# A minibinder on the zinc-finger domain of an elongation factor G-binding protein

The surface covered by this binder consists of the edge and face of a β-sheet, bordered by loops and a helix. It belongs to an elongation factor G-binding protein C-terminal treble-clef zinc-finger domain-containing protein, of which the sequence below may be a single domain. The binder has 63 residues. All structures and effects described here come from computation, not from experiment.

Target sequence: MQPLTEDRVRDVLVNAKHDERERLAVPLEFVLADWDHLDFFAWRDPRTRSRGYIVAELSGEPVGIVLRAGSGSGGGRPAMCNLCHTMQPGDQVALFTAQRAGDAGVRGDSVGTYVCADLSCHENVRLAAPLAPNEVRASVDRRIDGTRRRVEAFVERVAGG

Starting binder sequence: DLQDDAFRLLRRAFADYLDPDDLEEMRRVFRNFPVAEFISYSDRIVLIDFYGNEYTFYLREDN

Co-folded model of the target and the binder:
């Protein structure tokens, strides 16, 4: 995807409140990202760890969203990230929510899913064992493509389509 | 667990807009099926499980 600056990310966040947009922080991994080889980039805010961000391209245009990590009661059972389909210990997957953009978000409408707690789904898909019972082991390339599609769909649901 | 956390979040946000029977059915869905995603719309909540099955709960108007 096209390289993004911190200021460009602020501009393309479709569901950010004023405070979230102003206080957005990026990690070193954002600065060092190999954007040409990424379909999306996601990270936890290094200053406000309960916030996260996803930036992706929808129809060739950069779109970003803000997420909030839920305060779970802890993980006992293994859990699957809905974006990359990696199975992980339960404390390595978290519930994330994103308020929907525009008037829907003013009403409180949201989208929620389970995601890698570190939001490093693009790395985690490369390290994963087989994803689900009865599933044929997919190539790494197929899993990366599936992750891209699910991330784009999730971002689109937040942005309103 | 994550399923319980997701249900509690939706109950907190939408209990006033759901029939008590529908709220209990939503709880049963989270307990019995591997819900992967939820989406709230202006008129309904949709749950989607890891197999692609959808479960829809319509919201009452604020009267």
């Amino acid at each position: 995807m096209q390289p993004l600056t911190e200021d460009r990310v602020r501009d393309v966040l479709v569901n950010a409140k004023h405070d979230e947009r102003e206080r957005l922080a990026v990690p070193l991994e954002f600065v060092l990202a190999d954007w040409d080889h990424l379909d999306f980039f996601a990270w936890r805010d290094p200053r406000t760890r309960s916030r996260g961000y996803i930036v992706a391209e929808l129809s060739g245009e950069p779109v970003g969203i803000v997420l909030r990590a839920g305060s779970g009661s802890g993980g006992g059972r293994p859990a699957m990230c809905n974006l990359c389909h990696t199975m992980q210990p339960g404390d390595q997957v978290a519930l994330f929510t994103a308020q929907r953009a525009g008037d829907a978000g003013v009403r409180g409408d949201s989208v929620g899913t389970y995601v890698c707690a570190d939001l490093s789904c693009h790395e985690n898909v490369r390290l994963a064992a087989p994803l689900a019972p009865n599933e044929v082991r997919a190539s790494v390339d197929r899993r990366i493509d599936g992750t891209r599609r699910r991330v784009e769909a999730f971002v689109e649901r937040v942005a309103g389509g | 667990d994550l399923q319980d956390d997701a249900f509690r979040l939706l109950r907190r946000a939408f209990a006033d807009y759901l029939d008590p029977d529908d709220l209990e059915e939503m709880r049963r869905v989270f307990r019995n099926f591997p819900v992967a995603e939820f989406i709230s719309y202006s008129d309904r909540i949709v749950l989607i499980d890891f197999y692609g099955n959808e479960y829809t709960f319509y919201l009452r108007e604020d009267n």

The binder's first strand runs alongside target residues Ser110 to Thr113, making backbone hydrogen bonds through its own Ala36, Phe38 and Ser40. Its first helix rests on target Val93, Ala94, Leu95 and Tyr114. Each trial mutates the parent sequence, meaning the best design so far, and is judged against it.

## The first helix and the paired strand

Trial 1 changes binder Gln3 to Phe, Ala36 to Gln and Glu37 to Tyr. Gln3 hydrogen-bonds to target Tyr114, Ala36 contacts target Asn82 and Thr113, and Glu37 lies across target Val111 and Thr113 while forming a salt bridge with Arg157. Predicted binding after these mutations is far worse than that of the parent sequence. The variant cannot be placed reliably on the target. Exchanging polar contacts for bulk may be responsible, but no single mutation can be blamed.

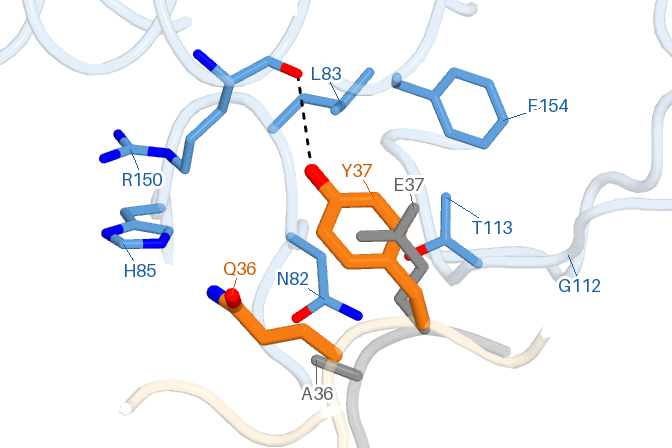
Binder Glu37 to Tyr and Ala36 to Gln near target Asn82, Thr113 and Phe154, with old side chains in gray, new ones in orange and target residues in blue. Here and below, any dashes link polar atoms that lie close in one sampled model; the discussion ignores those that don't recur across predictions.

Trial 2 changes binder Leu9 to Phe and Ser40 to Val. Leu9 only grazes target Leu95 and Thr97, while Ser40 bonds to the backbone of target Ser110 through both its backbone and its hydroxyl. For this binder, the pair is predicted to hinder binding. Phe9 reaches target Thr97, and Val40 keeps the backbone bond and leans on target Asp109. However, the hydroxyl bond disappears and binder Tyr41 leaves target Arg100, losses that may outweigh the new packing.

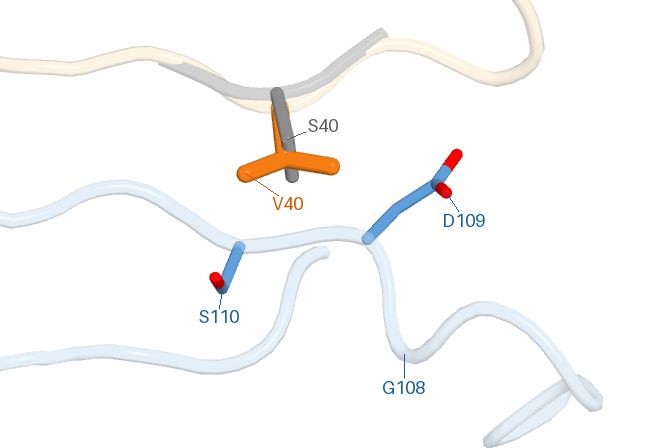
Binder Ser40 to Val beside target Gly108, Asp109 and Ser110.

Trial 3 changes binder Leu9 to Phe alone, replacing the same loose contact with target Leu95 and Thr97. The binder with Phe9 is predicted to outbind the parent sequence, and takes its place. The ring settles against target Thr97 and Ser110, probably spanning a gap that leucine leaves open, although binder Ser42 loses its bond to target Asp109. The comparison also identifies Val40 as the liability in trial 2.

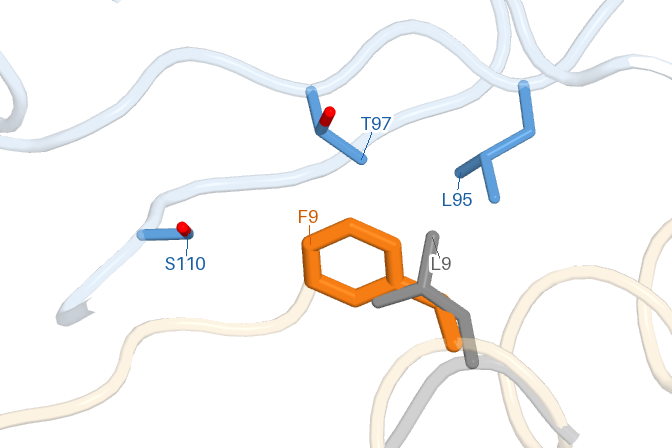
Binder Leu9 to Phe with target Leu95, Thr97 and Ser110.

Trial 4 changes binder Ala6 to Ile, where the helix sits against target Leu95 and Tyr114. The Ile6 variant shows greatly reduced computed binding to the target. No dependable bound arrangement emerges. The likely explanation is steric, since a methyl group fits beneath a closely seated helix where a larger, branched side chain may not.

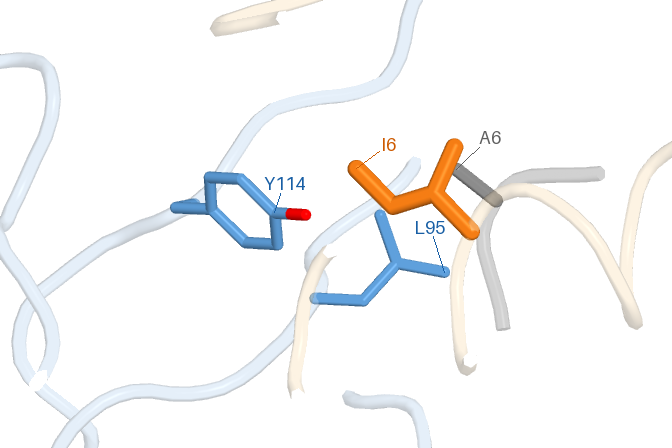
Binder Ala6 to Ile with target Leu95 and Tyr114.

Trial 5 changes binder Phe9 to Leu, Glu37 to Asp and Phe38 to Met. On the target, Phe9 covers Thr97 and Ser110, Glu37 pairs with Arg157, and Phe38 lies over Val111 and Gly112, sharing a backbone bond with the glycine. The prediction for this trio is that binding is sharply down. Its new contacts are too uncertain to describe. Leu9 undoes the earlier gain, while a shorter acid and the loss of the ring over target Gly112 could add to the cost.

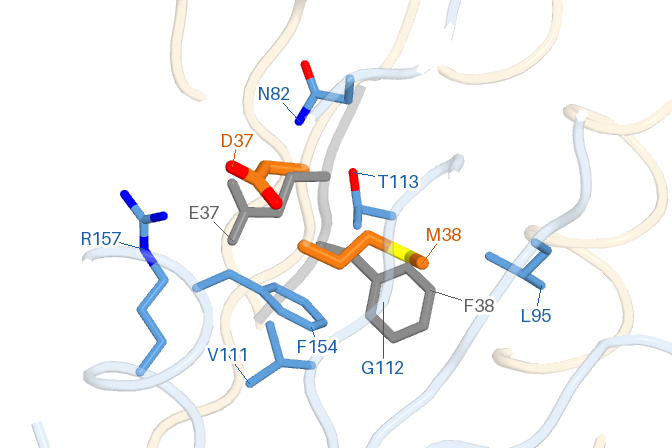
Binder Phe38 to Met and Glu37 to Asp, with the variant laid onto the earlier design's pose, near target Val111, Gly112, Thr113 and Arg157.

## Along the sheet edge and its adjoining loop

Trial 6 changes binder Ala13 to Asn, Phe14 to Tyr and Ser40 to Val. Ala13 has no lasting contact, Phe14 brushes target Gly108, and Ser40 hydrogen-bonds to target Ser110 and Arg100. Predicted affinity improves over the parent sequence, and all three mutations are carried forward.

The new hydroxyl of Tyr14 bonds to target Ser110 and the backbone of Gly108. Val40 rests on target Asp109, Asn13 stays unengaged, and binder Ser42 regains its bond to Asp109, while Phe9 loses touch with target Ser110. Because Val40 was unfavorable earlier, Tyr14 is a plausible source of the gain, but no variant isolates it.

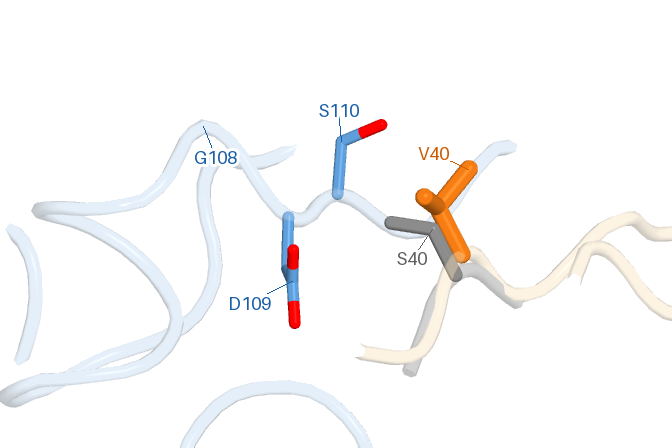
Binder Ser40 to Val against target Gly108, Asp109 and Ser110.

Trial 7 changes binder Tyr14 to Leu, Glu37 to Phe and Val40 to Gln. On the target, Tyr14 bonds to Gly108 and Ser110, Glu37 meets Thr113 and Arg157, and Val40 contacts Asp109 and Ser110. Modelled binding after these mutations is worse than that of the parent sequence. Leu14 makes no stable contact, and Phe37 lies against target Asn82 and Thr113 without the salt bridge. Gln40 keeps the valine's contacts and adds a backbone bond to target Arg100, apparently too little to offset the polar losses.

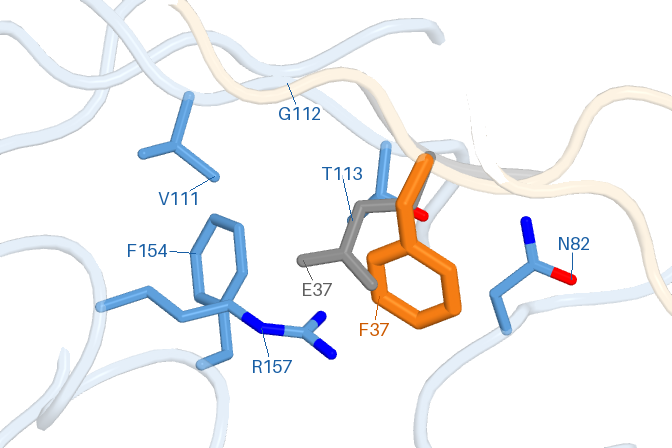
Binder Glu37 to Phe among target Asn82, Thr113, Phe154 and Arg157.

Trial 8 changes binder Phe30 to His, Ile39 to Pro and Ser42 to Asp. Phe30, in the second helix, skims target Tyr114, Ile39 presses against target Val111 and Arg157, and the Ser42 backbone bonds to target Asp109. For this binder, the combination is expected to hinder binding severely. The model finds no convincing placement. Proline tends to disrupt strands, and Asp42 would bring negative charge near target Asp109, so either could contribute.

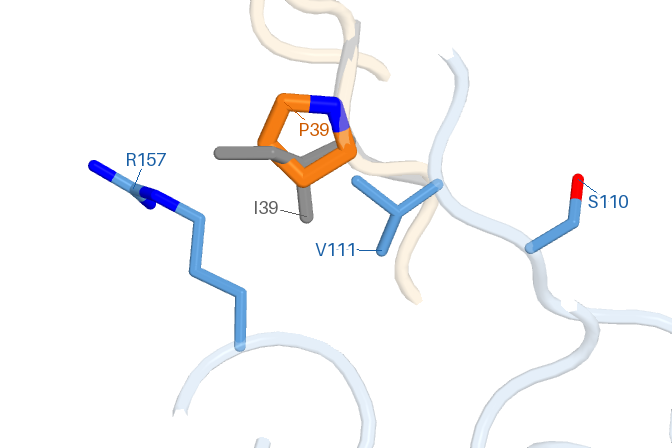
Binder Ile39 to Pro with target Ser110, Val111 and Arg157.

Trial 9 changes binder Ala36 to Arg and Ser42 to Val. The old residues make backbone hydrogen bonds to target Thr113 and Asp109, respectively. The binder with both mutations is predicted to underperform the parent sequence. Both bonds survive and Arg36 adds packing against target Asn82, so the contacts do not explain the decline.

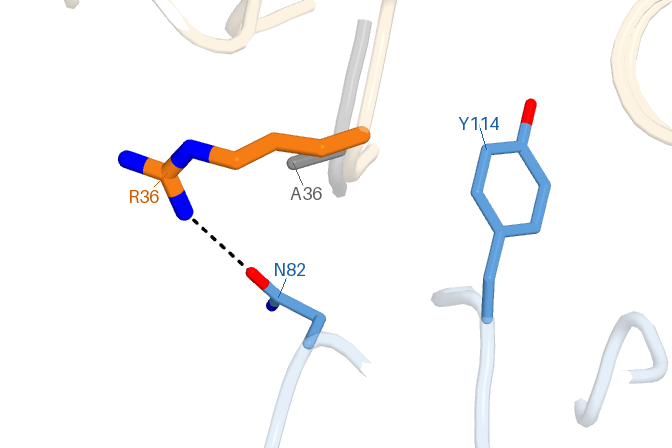
Binder Ala36 to Arg near target Asn82 and Tyr114.

Trial 10 changes binder Phe9 to Gln, replacing the ring that rests on target Thr97. The Gln9 variant shows reduced predicted binding to the target. Glutamine hydrogen-bonds to that threonine, but binder Tyr14 loses its bond to target Ser110. With both leucine and glutamine faring worse than phenylalanine, this site seems to prefer a broad nonpolar face.

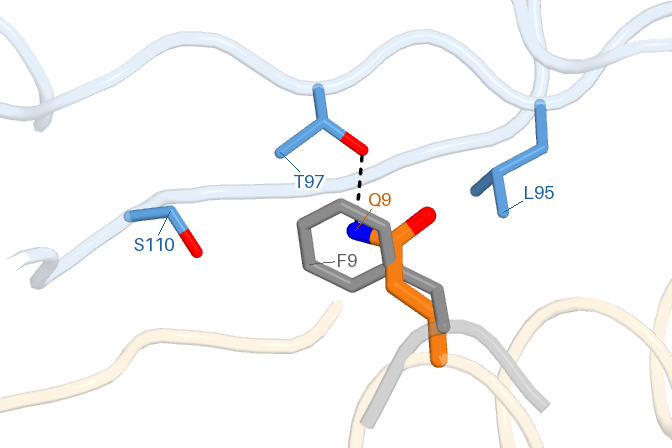
Binder Phe9 to Gln with target Leu95, Thr97 and Ser110.

## The two ends of the paired strand and the start of the helix

Trial 11 changes binder Val35 to Glu, in the loop before the strand, where valine lightly touches target Tyr114. The computed verdict is that binding is steeply down. Glu35 lies against target Ala79, Met80 and Tyr114 and makes a backbone bond to Asn82. Other contacts appear too, but binder Leu2 loses its packing against target Val93, Ala94 and Tyr114. A charge in these largely nonpolar surroundings probably shifts the binder at the expense of that anchor.

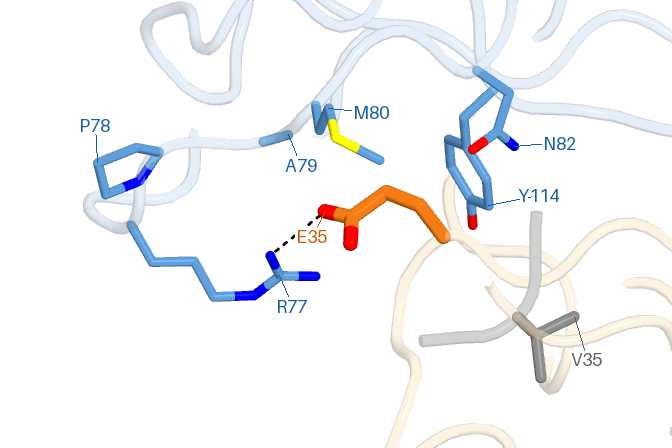
Binder Val35 to Glu, with the old binder laid onto the new pose, near target Ala79, Met80, Asn82 and Tyr114.

Trial 12 changes binder Val40 to Tyr at the strand's other end, where valine touches target Asp109 and pairs with the Ser110 backbone. Predicted affinity declines greatly from that of the parent sequence. The bound position is left unresolved. Serine, valine and glutamine all preserve strand pairing here, which suggests that the aromatic ring is too bulky.

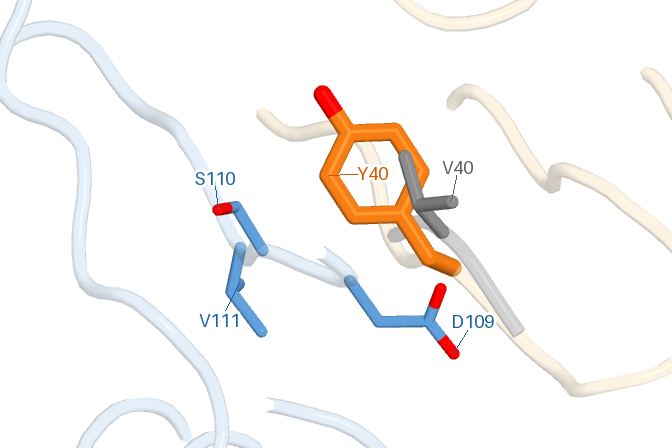
Binder Val40 to Tyr with target Asp109, Ser110 and Val111.

Trial 13 changes binder Leu2 to Lys, Gln3 to Met and Tyr14 to Asn. On the target, Leu2 covers Val93, Ala94 and Tyr114, Gln3 bonds to Tyr114, and Tyr14 bonds to Gly108 and Ser110. Expected binding after these mutations is far worse than that of the parent sequence. Lys2 retains only target Tyr114, Met3 and Asn14 find no steady partners, and binder Ala6 comes away from target Leu95 and Tyr114. The helix appears to be unseated, though each mutation's share is unknown.

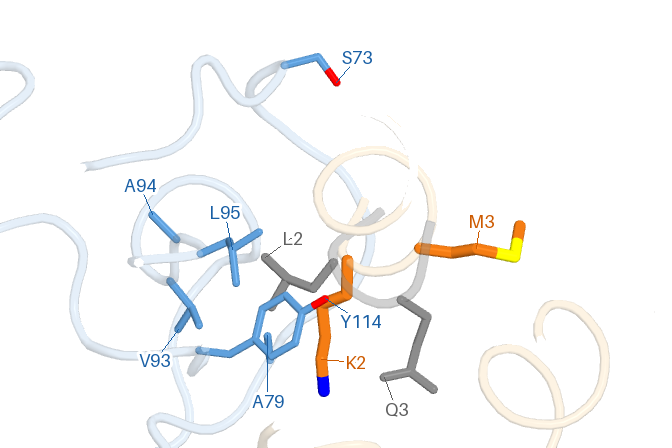
Binder Leu2 to Lys and Gln3 to Met near target Val93, Ala94, Leu95 and Tyr114.

## The loops at the rim

Trial 14 changes binder Asp5 to Glu and Ser42 to Gly. In the parent sequence, Asp5 lies against target Leu95 and the Ser42 backbone bonds to target Asp109. For this binder, the pair is predicted to help binding, and both are retained. Glu5 keeps the Leu95 contact, touches target Gly70 and hydrogen-bonds to the backbone of Ser71 and Gly72. Its extra methylene probably brings the carboxylate within reach of that loop. Gly42 preserves the existing bond and may also contribute by easing the binder's turn.

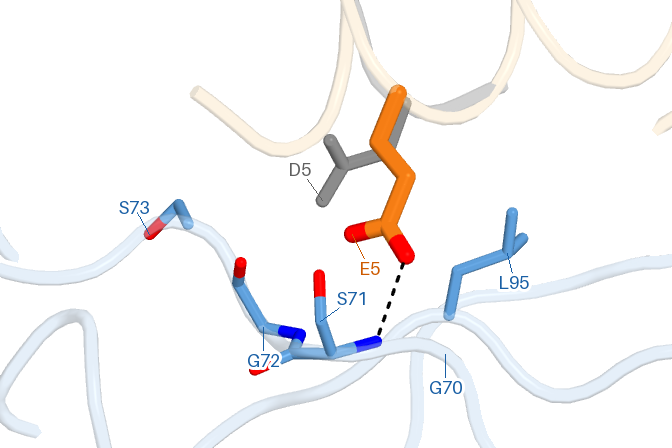
Binder Asp5 to Glu with target Gly70, Ser71, Gly72 and Leu95.

Trial 15 changes binder Asp62 to Arg, near the C-terminus, where aspartate has no persistent contact with the target. The binder with Arg62 is predicted to outbind the parent sequence, and replaces it. Arginine forms a salt bridge with target Asp109 and bonds to the backbone of target Arg107, gains that seem to outweigh the latter's nearby positive charge. Elsewhere, binder Asp1 gains a salt bridge with target Arg77, and binder Val40 a backbone bond to target Arg100.

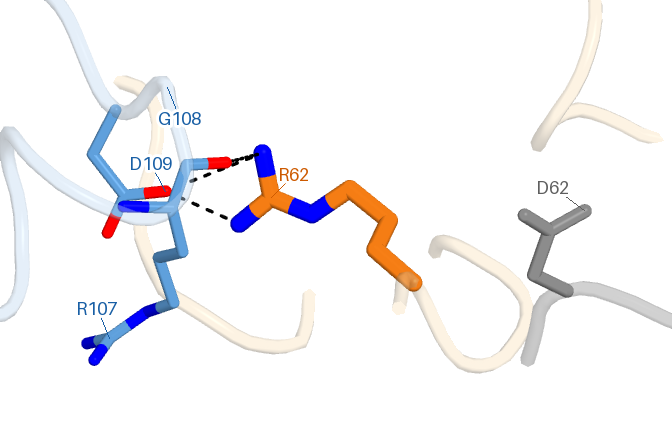
Binder Asp62 to Arg, with the old binder laid onto the new pose, beside target Arg107, Gly108 and Asp109.

Trial 16 changes binder Val40 to Ala and Arg62 to Phe. Val40 contacts target Arg100, Asp109 and Ser110, while Arg62 engages target Arg107 and Asp109. This variant shows much reduced computed binding to the target. Ala40 keeps only the backbone pairing with target Ser110, and Phe62 makes no lasting contact. Both mutations withdraw from target Asp109, a likely cause of the drop, although their effects cannot be separated.

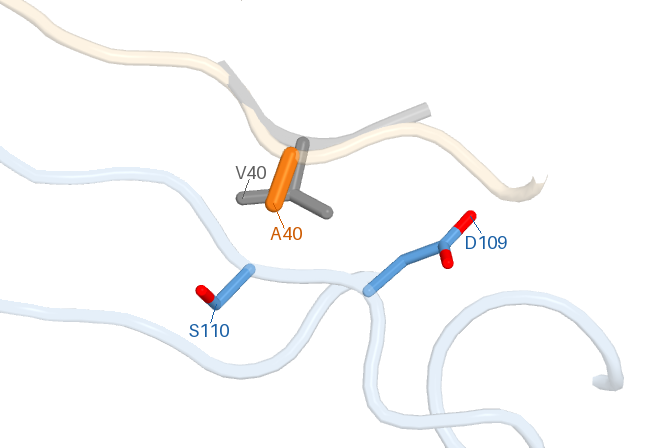
Binder Val40 to Ala with target Asp109 and Ser110.

## The interface as a whole

The best design is that of trial 15, whose predicted binding is far better than that of the starting binder. It carries Asp5 to Glu, Leu9 to Phe, Ala13 to Asn, Phe14 to Tyr, Ser40 to Val, Ser42 to Gly and Asp62 to Arg.

Final binder sequence: DLQDEAFRFLRRNYADYLDPDDLEEMRRVFRNFPVAEFIVYGDRIVLIDFYGNEYTFYLRERN

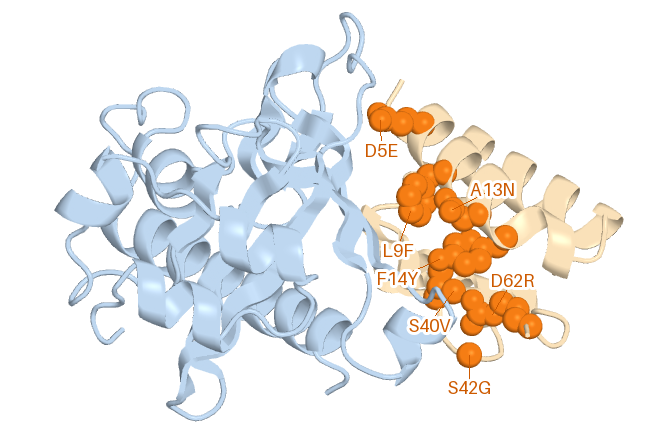
The whole final complex, with the target in pale blue, the binder in pale orange and side chains that differ from the start as orange spheres.

The predictions favor a binder strand at positions 36 to 40 paired with the target's sheet edge, with Glu37 reaching target Arg157 and nonpolar Phe38 and Ile39 covering target Val111. In the binder's helix, they favor nonpolar Leu2 and small Ala6 against the patch around target Tyr114, and an aromatic ring at position 9 over target Thr97. At the rim, they favor polar groups with enough reach: binder Arg62 for target Asp109 and, on the evidence of combined mutations, Glu5 for the target's Ser71 loop and Tyr14 for target Gly108 and Ser110.

The predictions argue against bulk at binder position 6, a large ring at 40, glutamine at 9 and an acid at 35. Less directly, they discourage proline in the strand and the loss of the salt bridges at 37 and 62. New contacts appear worthwhile mainly when the helix stays seated and the strand stays paired.